Student: Which surface does this minibinder cover? The target is a DUF6285 domain-containing protein from Oxalobacteraceae.

Target sequence: MSDRPDGQDLLRTAREELMKRLLPALPADLRYQALMIANAMAIAARELDAGAAGQLQELAGQRALLQDAESEAPGNPEQLRQSLTSGRKRLGAAIRLGEFDADKPAHQALLRHLASSARDKVAIYNPKLLSSGDAR

Starting binder: MTEEEELEELEEIAEILILALGKKLSPSLGPFFTGNPEEVLEEFLEEIEPVYYFIQRERRLLKEKK

Co-folded model of the target and the binder:
Amino acid sequence: MSDRPDGQDLLRTAREELMKRLLPALPADLRYQALMIANAMAIAARELDAGAAGQLQELAGQRALLQDAESEAPGNPEQLRQSLTSGRKRLGAAIRLGEFDADKPAHQALLRHLASSARDKVAIYNPKLLSSGDAR
Amino acid sequence: MTEEEELEELEEIAEILILALGKKLSPSLGPFFTGNPEEVLEEFLEEIEPVYYFIQRERRLLKEKK
């Protein structure tokens, strides 16, 4: 259990103060900037809540699809980011070569991986968009 | 699920991912941003790349079946 208030708690509290107390008092030409700051605070709080879980799930999916499951786990956040970047590029290349076409055995696994990875990112960046997806 | 239904589902996911990425990146593309906008755009493209290539290829293959 992290110490409280943690970074995400502080960000949520700061955002509430900005939105409830400062925003109504700001001149109109500064309100858009305040909303962008509030949005950045909300995203950062959700990133801290999520930690690396979505990134590690994306990496594991990449490795399963690219048959690299025996690769060493990243030792730090920079290695994780580099591994994800490399995996996205390799996956994109394989897609362009037809290795995941509808007649290939991993086609459905790729579709599920892409959908799941995208939804994890949307949940951090703008979770309201996931509620709209239920209408479809 | 038909290939056309799979494509439609992925296109919807791509749309919400693009909108969500735009919301994430908007402070870095706003008028007070002092960093490098080319780097921000490259990071955006990196995050959507496999989804984009899958959709592009499926559209091409569906067109060729006609």

Tutor: Its two helices lie across a mostly helical face, including target residues 85 to 129 and a patch around Asn39. Every structure and outcome here is computed, not measured.

Student: The first trial changes binder Glu47 to Gln. The glutamate touches target Lys121 and hydrogen-bonds to Tyr125. How does the variant compare with the start?

Tutor: It is predicted to outperform it and becomes the best design so far. Glutamine keeps the Lys121 contact but loses the hydrogen bond, so the contacts don't explain the gain.

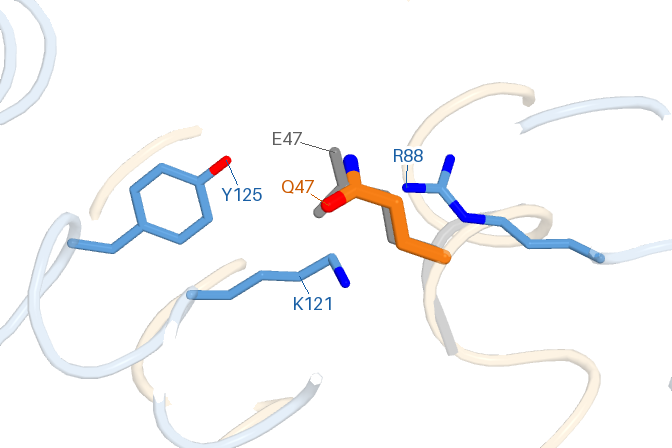
Binder Glu47 to Gln near target Arg88, Lys121 and Tyr125, with the old side chain gray, the new one orange and target residues blue. Here and below, any dashes link polar atoms that lie close in one sampled model; only those that persist from model to model count as bonds in the text.

Student: Binder Lys24 forms a salt bridge with the target's own Glu47, and both touches and hydrogen-bonds to Tyr125. What happens to affinity with Lys24 to Tyr?

Tutor: Predicted affinity falls. Tyrosine rests on target Ile43 instead, which probably cannot repay the lost charge pair and hydrogen bond.

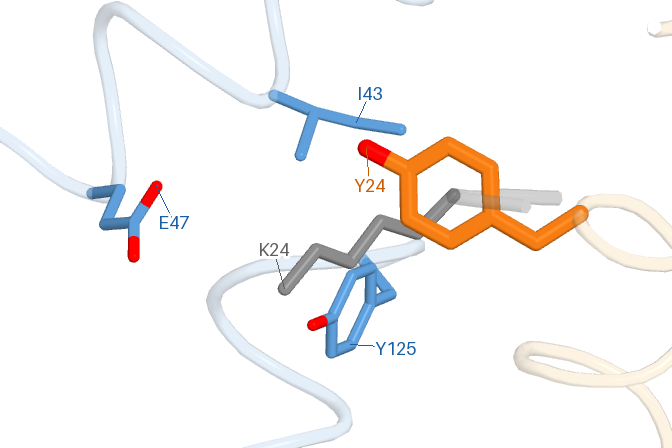
Binder Lys24 to Tyr beside target Ile43, Glu47 and Tyr125.

Student: Binder Pro50 sits against target Arg88. Does Pro50 to Glu weaken binding?

Tutor: Yes, the prediction is far worse, with no reliable bound arrangement. Pairing with arginine might sound attractive, but the nearby target Leu91, Ile95 and Leu114 may leave a charge poorly accommodated.

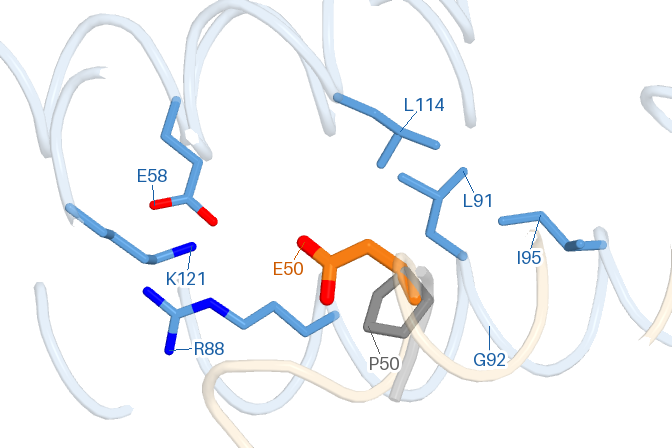
Binder Pro50 to Glu among target residues including Arg88, Leu91, Ile95 and Leu114.

Student: With Pro50 to Trp at that same Arg88 contact, would the binder lose grip?

Tutor: Yes, its modelled grip loosens sharply, and again its placement is uncertain. Both replacements are larger than proline, so limited room is a plausible shared cause.

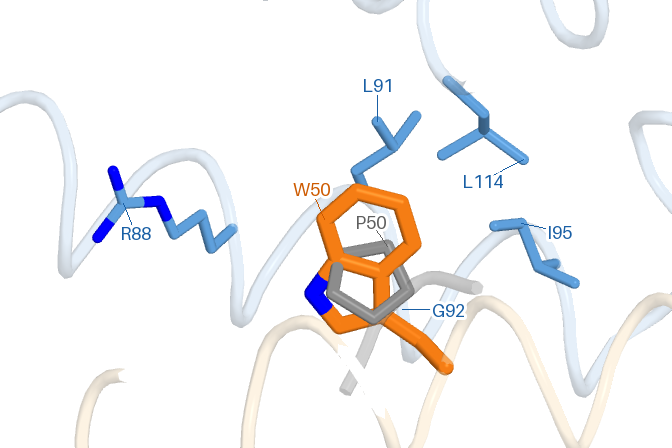
Binder Pro50 to Trp near target Arg88, Leu91, Gly92, Ile95 and Leu114.

Student: Binder Arg57 hydrogen-bonds to the backbone of target Arg96, touches Gly98 and makes a salt bridge with Asp101. How does Arg57 to Asn compare with the best design so far?

Tutor: It is predicted to fall short. Asparagine manages a hydrogen bond to Asp101, but apparently lacks the reach and charge to hold the rest.

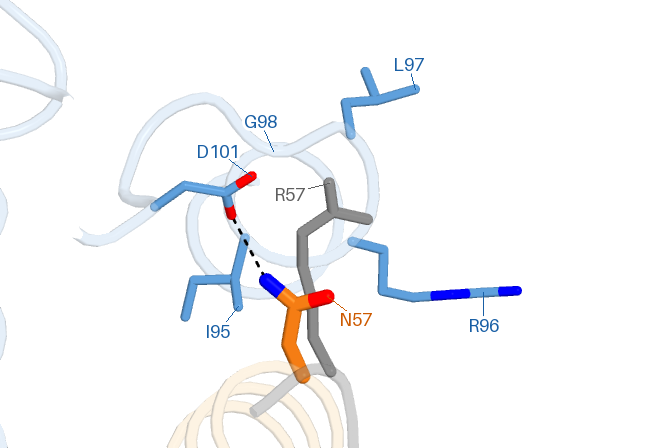
Binder Arg57 to Asn beside target Arg96, Gly98 and Asp101.

Student: What does Arg57 to Glu, at that same Asp101 salt bridge, do to affinity?

Tutor: Computed affinity drops steeply, and no trustworthy pose emerges. An acid facing Asp101 would likely be repelled, which fits reversing the charge costing more than removing it.

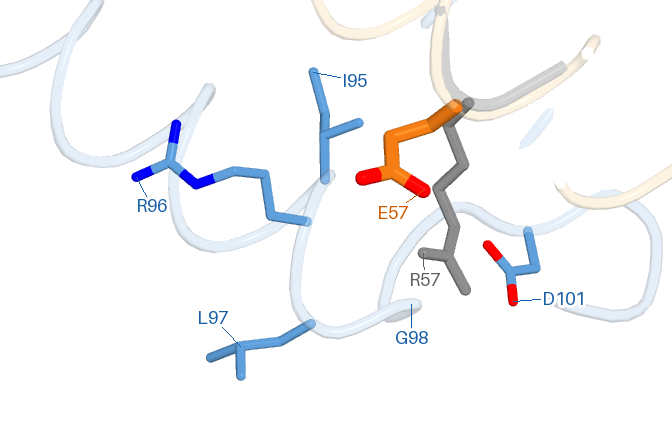
Binder Arg57 to Glu beside target Arg96, Gly98 and Asp101.

Student: Binder Ala20 nestles against target Val122 and Tyr125. Does Ala20 to Ser weaken binding?

Tutor: Yes, in the prediction. Serine keeps Tyr125 but loses Val122. Its hydroxyl probably suits this snug, nonpolar spot less well than a plain methyl group.

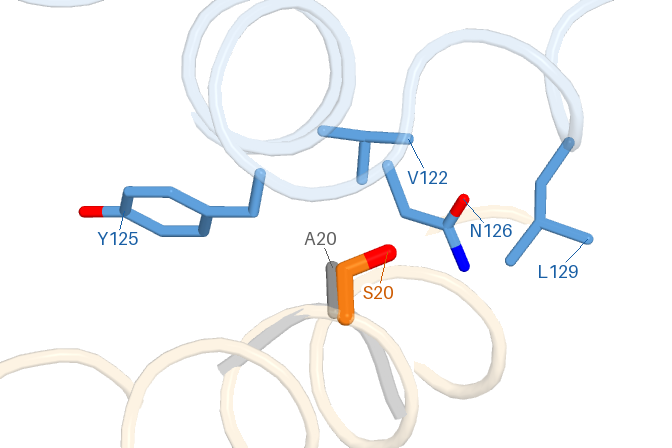
Binder Ala20 to Ser near target Val122, Tyr125, Asn126 and Leu129.

Student: Binder Pro27 now touches target Met36. Would Pro27 to Ile cost any grip?

Tutor: No, its grip is expected to tighten, and this becomes the best design so far, with Gln47 retained. Isoleucine reaches target Met36, Asn39 and Ala40, so broader packing may be responsible. Removing a proline could also ease the binder's first helix.

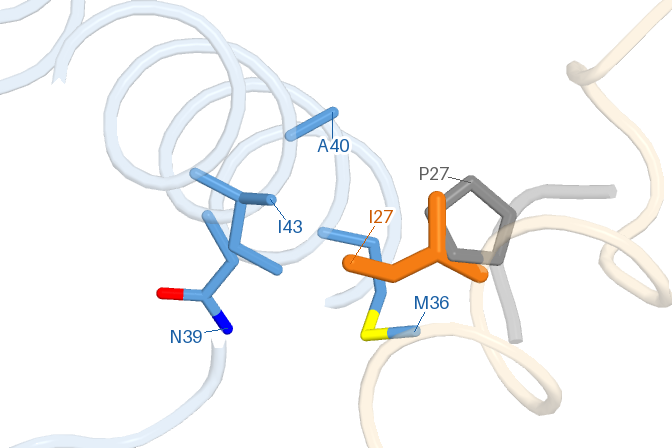
Binder Pro27 to Ile against target Met36, Asn39, Ala40 and Ile43.

Student: Binder Leu21 leans on target Tyr125. How does Leu21 to Gln measure up?

Tutor: It trails the best design so far in the prediction. Glutamine still touches Tyr125, but a polar amide is presumably a poorer partner for the ring than leucine's hydrocarbon.

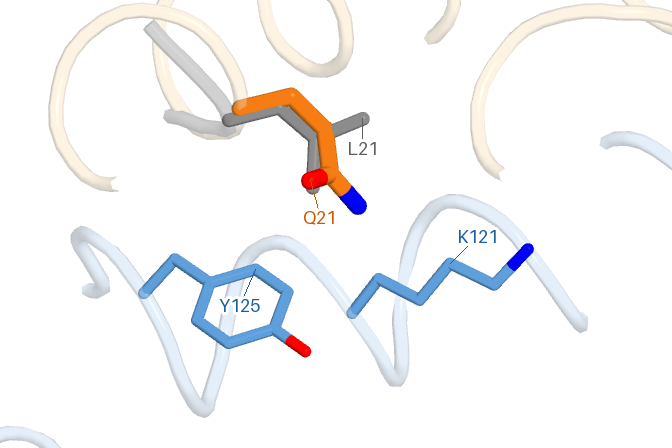
Binder Leu21 to Gln beside target Lys121 and Tyr125.

Student: Binder Ile16 contacts target Val122 and Leu129. What happens to affinity with Ile16 to Lys?

Tutor: Predicted affinity rises, so Lys16 joins Gln47 and Ile27 in the best design so far. Lysine keeps both contacts and adds a hydrogen bond to the Leu129 backbone. The site may suit a long side chain that packs with its stem and ends in a polar tip.

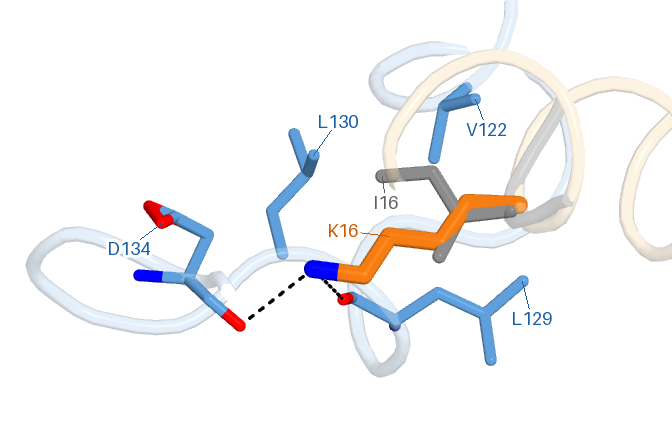
Binder Ile16 to Lys near target Val122, Leu129, Leu130 and Asp134.

Student: Binder Phe54 sits among target Ile95, His107, Leu110, Leu111 and Leu114. Does Phe54 to Arg weaken binding?

Tutor: Yes, predicted binding is much weaker. Arginine keeps all those neighbours except His107, but burying a charge among them is probably costly. Touching the same residues does not mean suiting them.

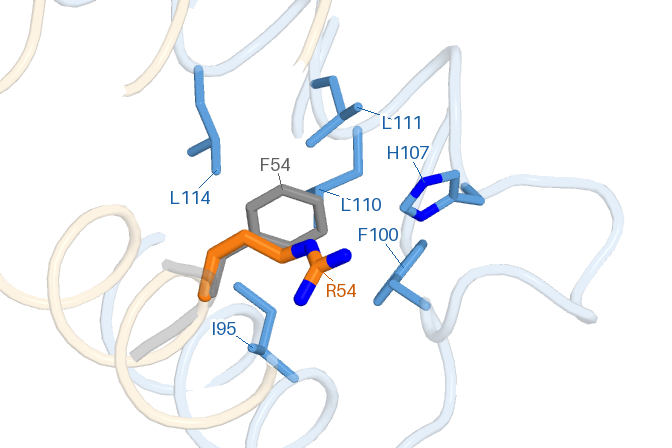
Binder Phe54 to Arg among target Ile95, Phe100, His107, Leu110, Leu111 and Leu114.

Student: Binder Leu19 only grazes target Leu129. Would Leu19 to Ile loosen the hold?

Tutor: No, the modelled grip stays about the same, and Leu19 is kept. Isoleucine settles against Leu129, but exchanging similar side chains at the rim seems to matter little.

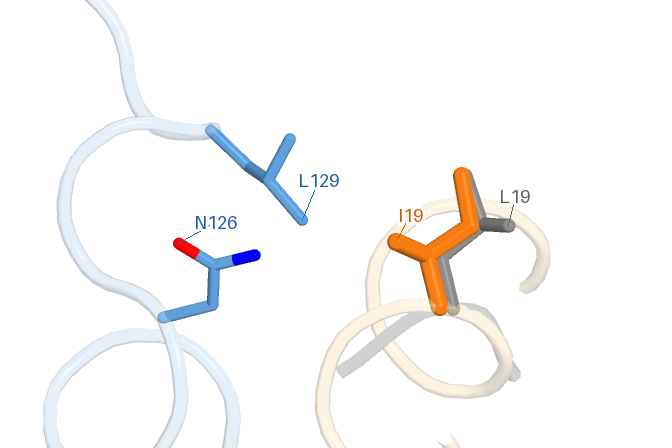
Binder Leu19 to Ile near target Asn126 and Leu129.

Student: Binder Lys23 touches target Asn39 and Asn126, close to the likewise positive Arg46. How does Lys23 to Phe compare?

Tutor: It closely matches the best design so far in the prediction, so Lys23 stays. Phenylalanine removes the like-charge pairing and keeps Asn39, while trading Asn126 for Ile43. The gains and losses may cancel.

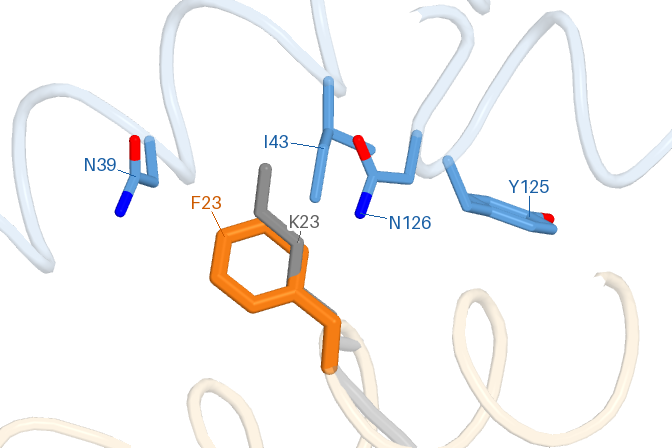
Binder Lys23 to Phe near target Asn39, Ile43, Tyr125 and Asn126.

Student: Binder Glu3 just brushes target Ala102. What does Glu3 to Leu do to affinity?

Tutor: Computed affinity holds steady, and the replacement is not kept. Leucine meets target His107, but this end of the helix probably contributes little.

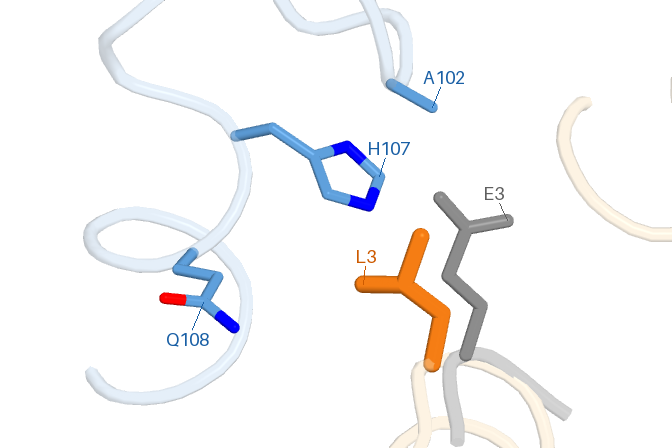
Binder Glu3 to Leu near target Ala102, His107 and Gln108.

Student: Back at binder Ala20, against target Val122 and Tyr125, does Ala20 to Gln weaken binding?

Tutor: Yes, the predicted loss is large. Glutamine touches target Tyr125, Asn126 and Leu129 but leaves Val122. Binder Lys16 also loses Val122, and Lys23 loses Asn39 and Asn126. That suggests the extra bulk displaces the helix, on top of the polarity that serine also brings.

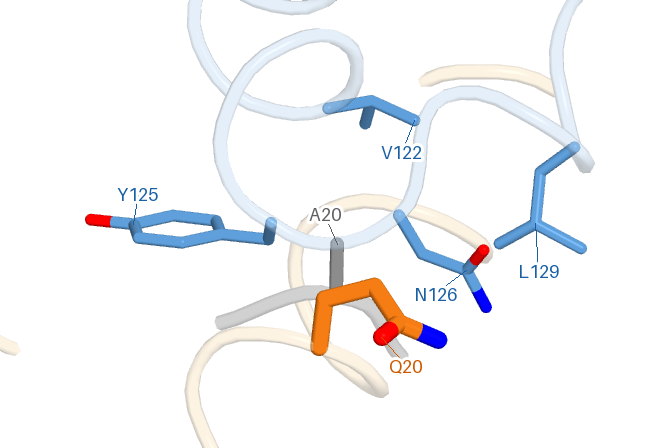
Binder Ala20 to Gln near target Val122, Tyr125, Asn126 and Leu129.

Student: Binder Lys16 lies on target Val122 and Leu129 and hydrogen-bonds to the latter's backbone. Would Lys16 to Gln lose grip?

Tutor: No, the expected grip is about the same, and Lys16 remains. Glutamine keeps both packing contacts without the hydrogen bond. So neither that bond nor the charge seems essential, and a long, polar-tipped side chain may be enough.

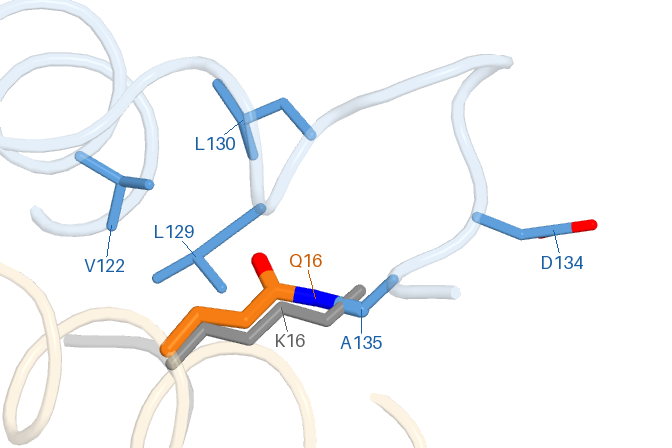
Binder Lys16 to Gln near target Val122, Leu129, Leu130, Asp134 and Ala135.

Student: Which design is best overall?

Tutor: The one combining Glu47 to Gln, Pro27 to Ile and Ile16 to Lys. It is predicted to bind far better than the start, with a confidently modelled interface.

Final binder: MTEEEELEELEEIAEKLILALGKKLSISLGPFFTGNPEEVLEEFLEQIEPVYYFIQRERRLLKEKK

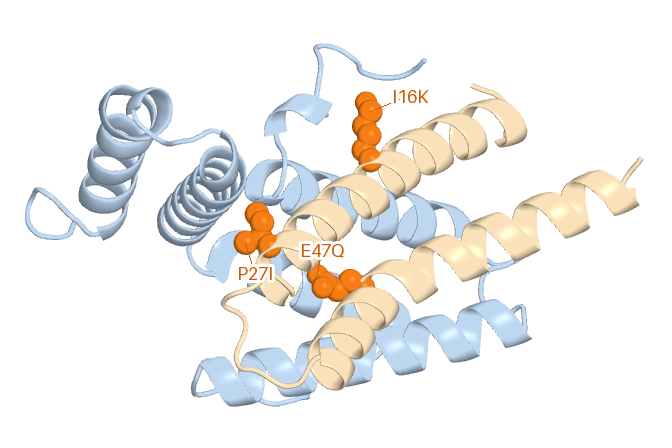
The final complex, with the target pale blue, the binder pale orange and the side chains that differ from the start as orange spheres.

Student: What does this target want from a binder?

Tutor: On the binder's second helix, the predictions favor Phe54 in the target's leucine-rich pocket, a compact Pro50 against Arg88, and the long, positive Arg57 reaching Asp101 and the Arg96 backbone. They also prefer glutamine to glutamate at binder position 47, for reasons that are unclear.

On the first helix, they favor small, nonpolar Ala20 and hydrophobic Leu21 at target Tyr125, with Lys24 supplying polar contacts. Binder position 27 does better with isoleucine by target Asn39 and Ala40, and position 16 with a long, polar-tipped residue over Val122 and Leu129. Binder positions 3, 19 and 23 tolerate the replacements tried.

The predictions argue against bulk at binder positions 20 and 50, polar groups at 20 and 21, a buried charge at 54, giving up the lysine at 24, and above all at 57, an acid facing target Asp101.